Researcher: The target is a DinB family protein from Actinomycetes: MLARDDVAVRPAPAVWSPLEYACHVRDVFVVFADRATLMLTEDGPRFADWDQDAAAIAGRYWEQDPHRVAEELAEQGSHLSAVFAAVPPQSWARTGLRSNGSSFTVDSLGRYLLHDVVHHVADVSG

The starting nanobody, numbered sequentially like the target, is: EVQLVESGGGLVQPGGSLRLSCAASGFTVSGYIMAWFRQAPGKEREFVAESFVGGMTNYGASVVGRFTMSRDDSKNTVYLQMNSLRAEDTAVYYCAANDPLSPSDDPDYWGQGTLVTVSS

Co-folded model of the target and the binder:
Amino acid sequence: MLARDDVAVRPAPAVWSPLEYACHVRDVFVVFADRATLMLTEDGPRFADWDQDAAAIAGRYWEQDPHRVAEELAEQGSHLSAVFAAVPPQSWARTGLRSNGSSFTVDSLGRYLLHDVVHHVADVSG
Amino acid sequence: EVQLVESGGGLVQPGGSLRLSCAASGFTVSGYIMAWFRQAPGKEREFVAESFVGGMTNYGASVVGRFTMSRDDSKNTVYLQMNSLRAEDTAVYYCAANDPLSPSDDPDYWGQGTLVTVSS
């Protein structure tokens, strides 16, 4: 995906380029790891909302180096996996509250990551 | 164009039941996180239920055990079965959808809402 000559080129004005999408996925992994860690270290924390469009603009995703982004994506994916692999059995029920009023447990956040997020990334990478 | 159209609202007595429907067009519900929210007059919007792409469901504390969310991917529709209704369930109910790769808590798409009134 990131080895192509056109990785920074948007297919349409409202559709992210492959480079921008890879930056997004890298940063989604950071958000998930941070939320999981917060649930493991604090009792019932409230998560800050994350604005993905603001993050893309502030991070200047379209200007980032594709080779560096690929490395960071792999690093953040590995870190996220390590966070969940280290969850003690008694800690899977620990909770966190989203700003919209819904809540996760460590278990349900992990299921969301595995089924919804990883599946979607695999389809794009295809 | 993306549209979410809720239906099934109405007047019901306390202890009664209603089933809300949300028909989606412009995208497939099987690929999106689908949710229900409600807003009573003069109150902030309240989370009711959500259904993740992988099949996991989540409910607000005020409705857990009474409301059940489900999907019918073949009809591109989600449902909210509301049982044991109480006066405090009176609200406009909104269907919502969010991209699973967005950890944002604000859904991408909203329906126009359907009114549920629980009154004797």

Modeller: All structures and binding outcomes here are computational predictions, and none has been measured.

Researcher: What happens in CDR3 with P to Y at position 100, L to F at 101 and D to W at 105?

Modeller: This is expected to hurt badly, and no reliable pose emerges. Originally, D105 forms a salt bridge with target R98 and hydrogen bonds with target D49, S99 and N100. Tryptophan cannot replace that charge, though any of these bulkier residues could be responsible.

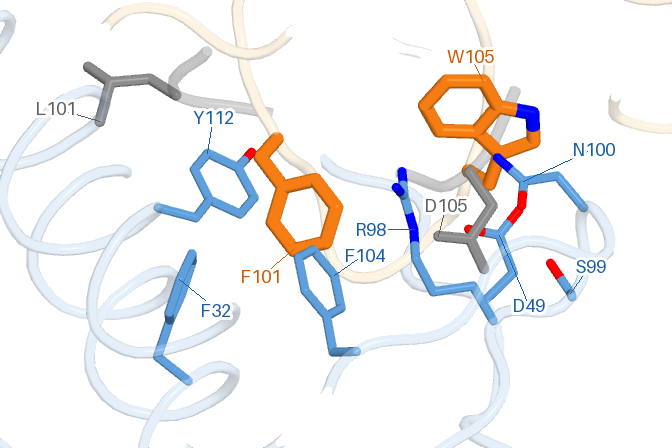
L to F at 101 and D to W at 105, overlaid on the earlier pose near target R98 and Y112, with old side chains gray, new ones orange and target residues blue. Each close-up shows one of several predicted models, with close polar atoms joined by dashes; the text follows the consensus of the predictions, so the two can differ.

Researcher: And L to R at position 101, with P to V at 103?

Modeller: The pair is expected to help, and becomes the current lead. R101 gives up leucine's contacts with target V117 and V121 but hydrogen-bonds to H120. V103 keeps proline's contacts with target V28 and W50 and trades V31 for F32, a greasy patch that plausibly suits valine.

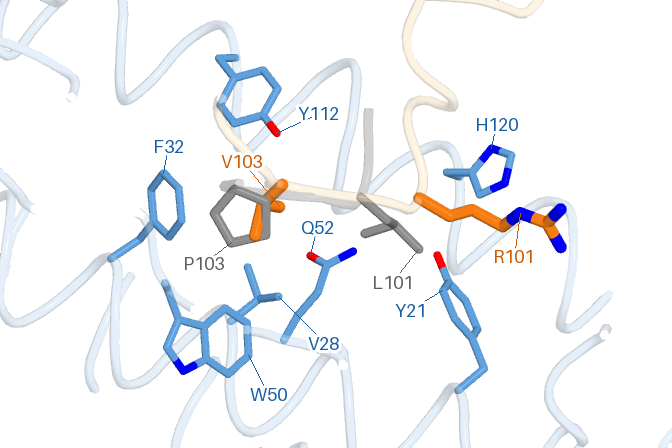
L to R at 101 and P to V at 103, with target H120, V28, F32 and W50.

Researcher: How about R to V at position 101 and D to T at 105?

Modeller: They are expected to hurt considerably. V101 touches target V117 but loses the hydrogen bond to H120. T105 still bonds to target D49 and S99 but has no charge to pair with R98. Either loss may matter.

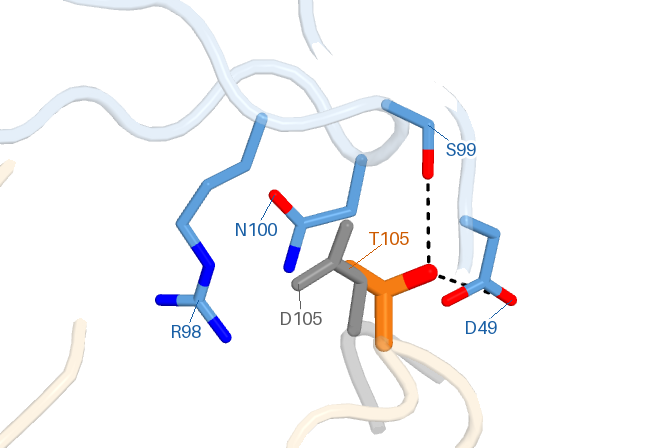
D to T at 105, beside target D49, R98 and S99.

Researcher: Take E to R at position 50 in CDR2, S to T at 102 and D to W at 105.

Modeller: That mutant is expected to hurt severely. Both salt bridges to target R98 vanish, as does binder S102's hydrogen bond to target Q52. The nanobody docks differently, with W105 against target D27. Replacing two acids near an arginine, one with a positive charge, probably disfavors the original site.

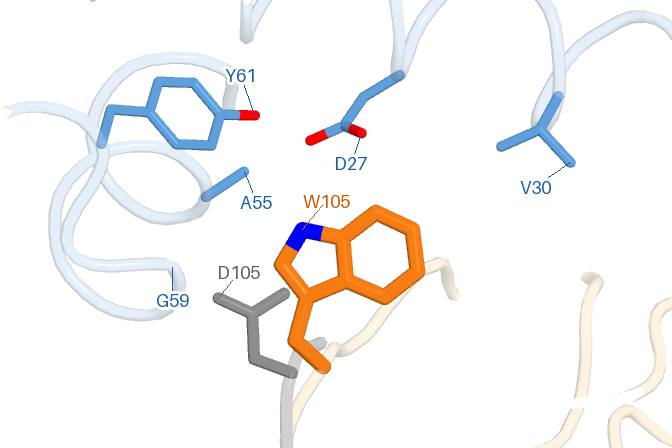
D to W at 105 near target D27 and V30, with the old binder overlaid on the new pose.

Researcher: What of G to Q at position 54, V to N at 103 and D to G at 105?

Modeller: Expect these to hurt greatly; their placement is uncertain. In the current lead, G54's backbone bonds to target D116, perhaps leaving little room for glutamine. Asparagine is also polar for V103's hydrophobic patch, and glycine removes D105's carboxylate.

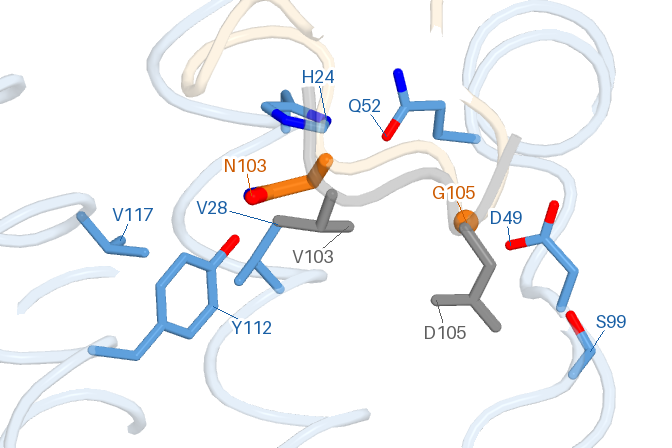
V to N at 103 and D to G at 105, overlaid on the earlier pose near target V28 and S99.

Researcher: Suppose we combine P to Y at position 100, R to P at 101 and S to H at 102.

Modeller: The combination is expected to hurt a lot. Y100 presses against target D116 and H120, which proline only grazes. However, hydrogen bonds disappear between binder R101 and target H120, S102 and target Q52, and V53 and target D116. The added packing apparently cannot compensate.

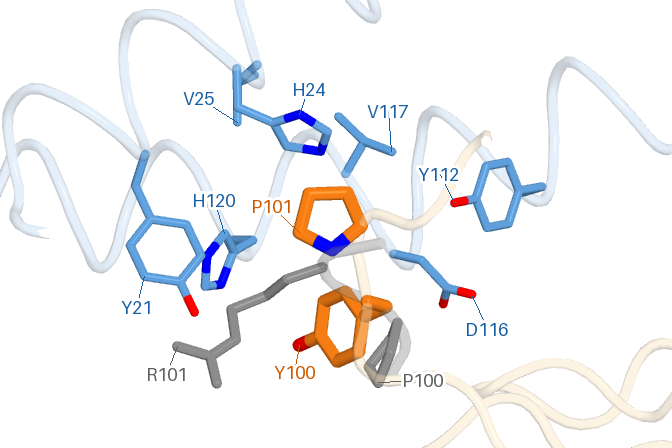
P to Y at 100 and R to P at 101, with target H24, D116 and H120.

Researcher: And I to V at position 33 in CDR1, M to H at 56 and R to T at 101?

Modeller: These are expected to hurt heavily. V33 settles against target Y112, but H56 retains only S108 from methionine's contacts with target S108, R111 and Y112. T101 touches target H120 without arginine's hydrogen bond. Reduced reach at 56 or 101 may be the cost.

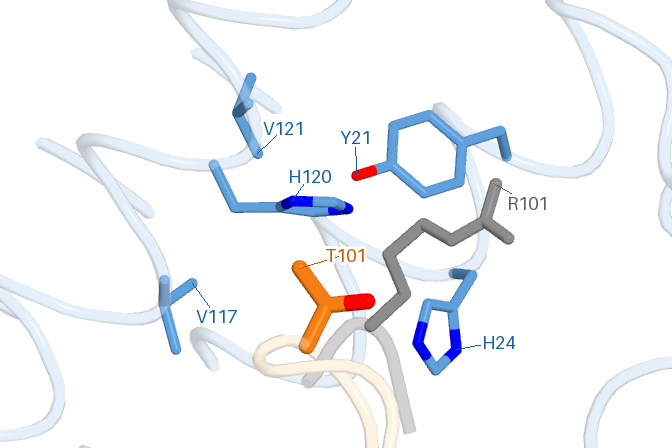
R to T at 101, near target Y21, V117 and H120.

Researcher: What about F to Y at position 52, V to L at 103 and S to G at 104?

Modeller: Though modest in size, the changes are expected to hurt badly, leaving no dependable pose. Binder F52 rests against target F104, Y112 and D116, where an extra hydroxyl may not fit. Leucine could crowd V103's patch, and glycine cannot make serine's hydrogen bond to target D49.

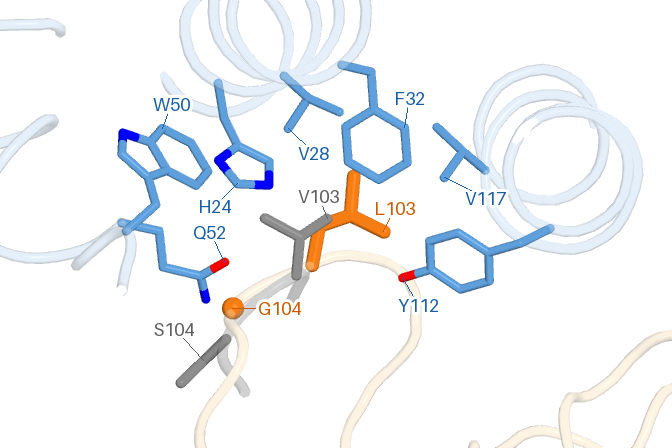
V to L at 103 and S to G at 104, with target V28, W50 and Q52.

Researcher: Consider V to L at position 53, M to L at 56 and N to L at 58.

Modeller: This CDR2 trio is expected to help and becomes the current lead. L53 preserves the backbone bond to target D116, while L56 keeps target S108 and Y112 but releases R111. L58 trades asparagine's bond to the backbone of target S103 for contact with F104. Covering that aromatic ring may explain the gain, though no change is tested alone.

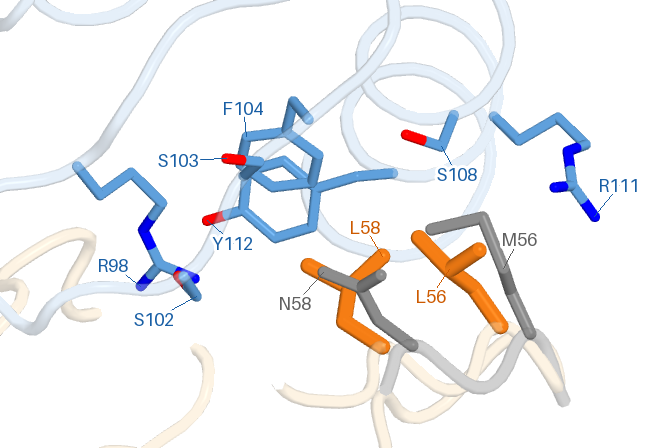
M to L at 56 and N to L at 58, with target F104, S108 and Y112.

Researcher: How do F to R at position 52 and L to W at 58 fare?

Modeller: They are expected to hurt sharply. Both original residues contact target F104, but the mutant binds elsewhere in the model, with R52 pairing with target D34 and W58 near R26 and E72. The aromatic patch may not tolerate the charge or bulk.

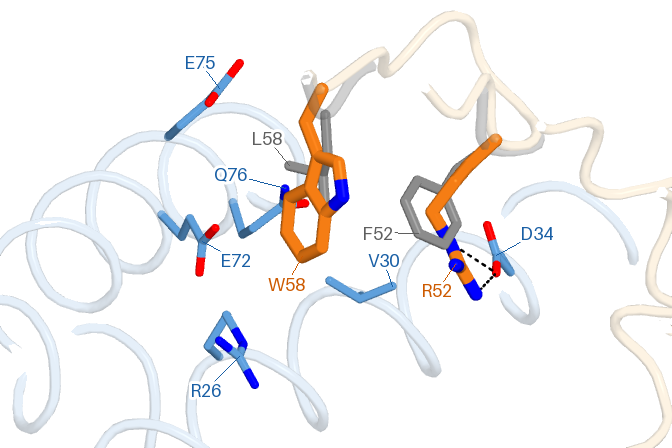
F to R at 52 and L to W at 58 near target D34 and R26, with the old binder overlaid on the new pose.

Researcher: And F to N at position 52, L to I at 56 and D to Q at 106?

Modeller: This too is expected to hurt greatly, with no trustworthy pose. Glutamine removes a negative charge near target D49, but asparagine sacrifices the ring lying against target F104 and Y112. Isoleucine's branching could also disturb the neighboring packing.

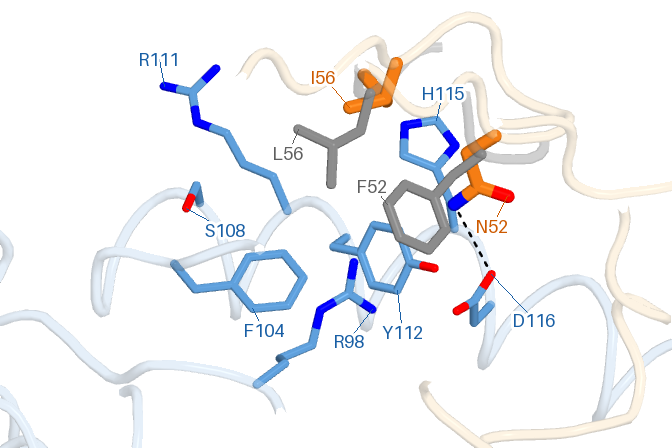
F to N at 52 and L to I at 56, with target F104, S108 and Y112.

Researcher: What follows from L to H at position 53 and S to L at 104?

Modeller: Both together are expected to hurt substantially. H53 keeps the backbone bond to target D116 but loses leucine's packing there. L104 merely leans on target Q52, whereas serine hydrogen-bonds to D49 and Q52. A new salt bridge from binder D105 to target R35 seems insufficient.

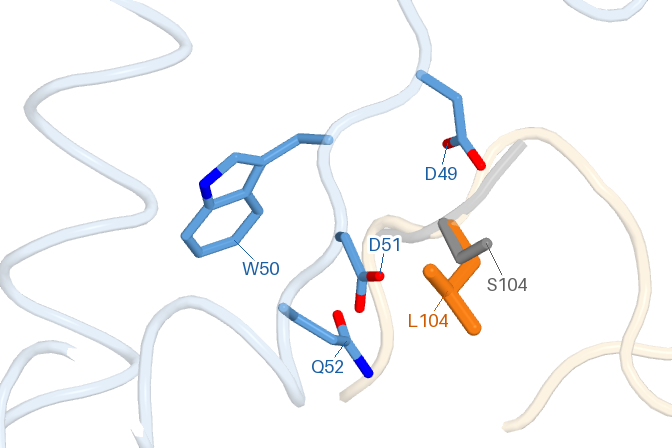
S to L at 104, beside target D49 and Q52.

Researcher: Take L to P at position 53 with D to N at 105.

Modeller: That is expected to hurt a great deal. Proline has no backbone NH, and binder positions 53 and 54 both lose their bonds to target D116. N105 resembles aspartate in shape and hydrogen-bonds to target R98, but the salt bridge is gone. Either could explain the drop.

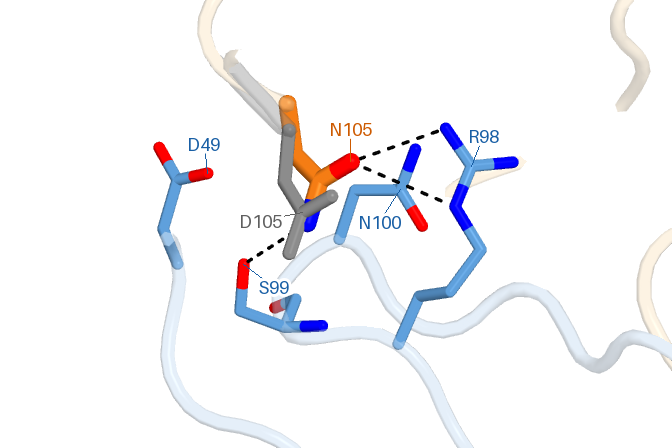
D to N at 105, with target D49, R98 and S99.

Researcher: How about I to N at position 33, L to V at 53 and D to I at 106?

Modeller: This set is expected to help, so it becomes the current lead. N33, like isoleucine, only brushes target D116, and the restored V53 keeps its backbone bond there. I106 makes little contact but removes an acid beside target D49, plausibly easing repulsion. Binder L56 also gains contact with target F104.

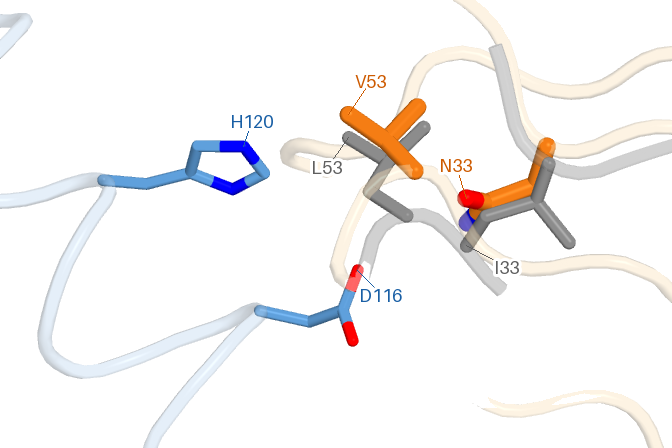
I to N at 33 and L to V at 53, near target D116 and H120.

Researcher: And E to I at position 50, with D to S at 105?

Modeller: They are expected to hurt severely, and the pose becomes unreliable. Both acids pair with target R98 in the current lead, and neither replacement can, which is the likely cause.

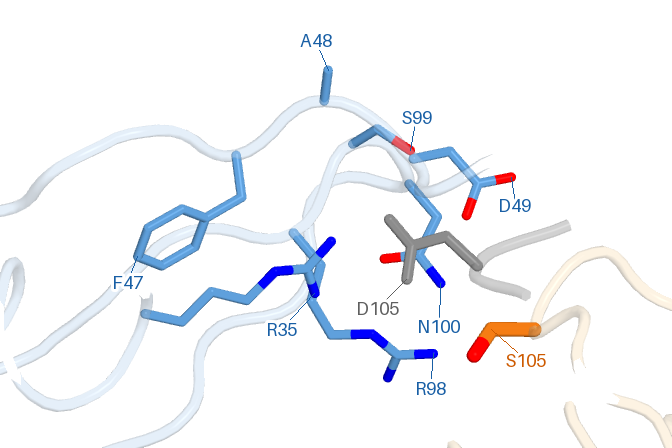
D to S at 105, overlaid on the earlier pose near target D49, R98 and S99.

Researcher: Which design comes out best?

Modeller: The current lead, carrying N33, L56, L58, R101, V103 and I106. It is predicted to bind far better than the start, with a confidently modelled interface: EVQLVESGGGLVQPGGSLRLSCAASGFTVSGYNMAWFRQAPGKEREFVAESFVGGLTLYGASVVGRFTMSRDDSKNTVYLQMNSLRAEDTAVYYCAANDPRSVSDIPDYWGQGTLVTVSS

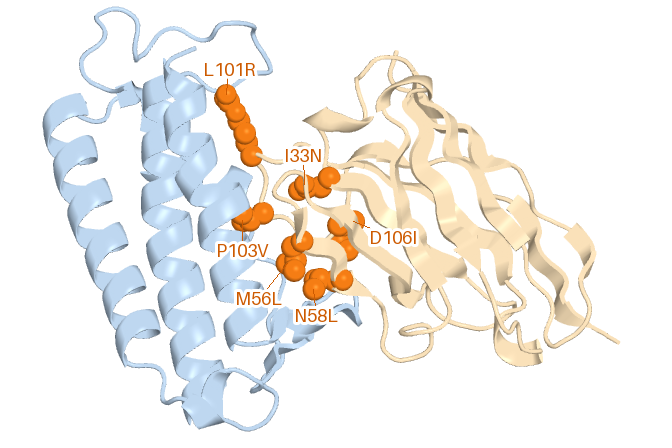
The final complex, with the target pale blue, the binder pale orange and side chains differing from the start as orange spheres.

Researcher: What does this target want from a binder?

Modeller: Every mutant combines changes, so individual preferences are inferred. The predictions favor acids at binder positions 50 and 105 for target R98, but no acid at 106 beside target D49. They favor hydrophobic F52, L56 and L58 over the target's F104 and Y112 patch, and compact V103 against target V28, F32 and W50.

Binder V53 and G54 offer backbone bonds to target D116, while small, polar S102 and S104 bond to target Q52 and D49. Arginine is favored at 101, against target Y21, although its bond to H120 is absent from the final model. The predictions argue against replacing binder D105 or F52, putting proline at 53, or loading CDR3 with bulky aromatics.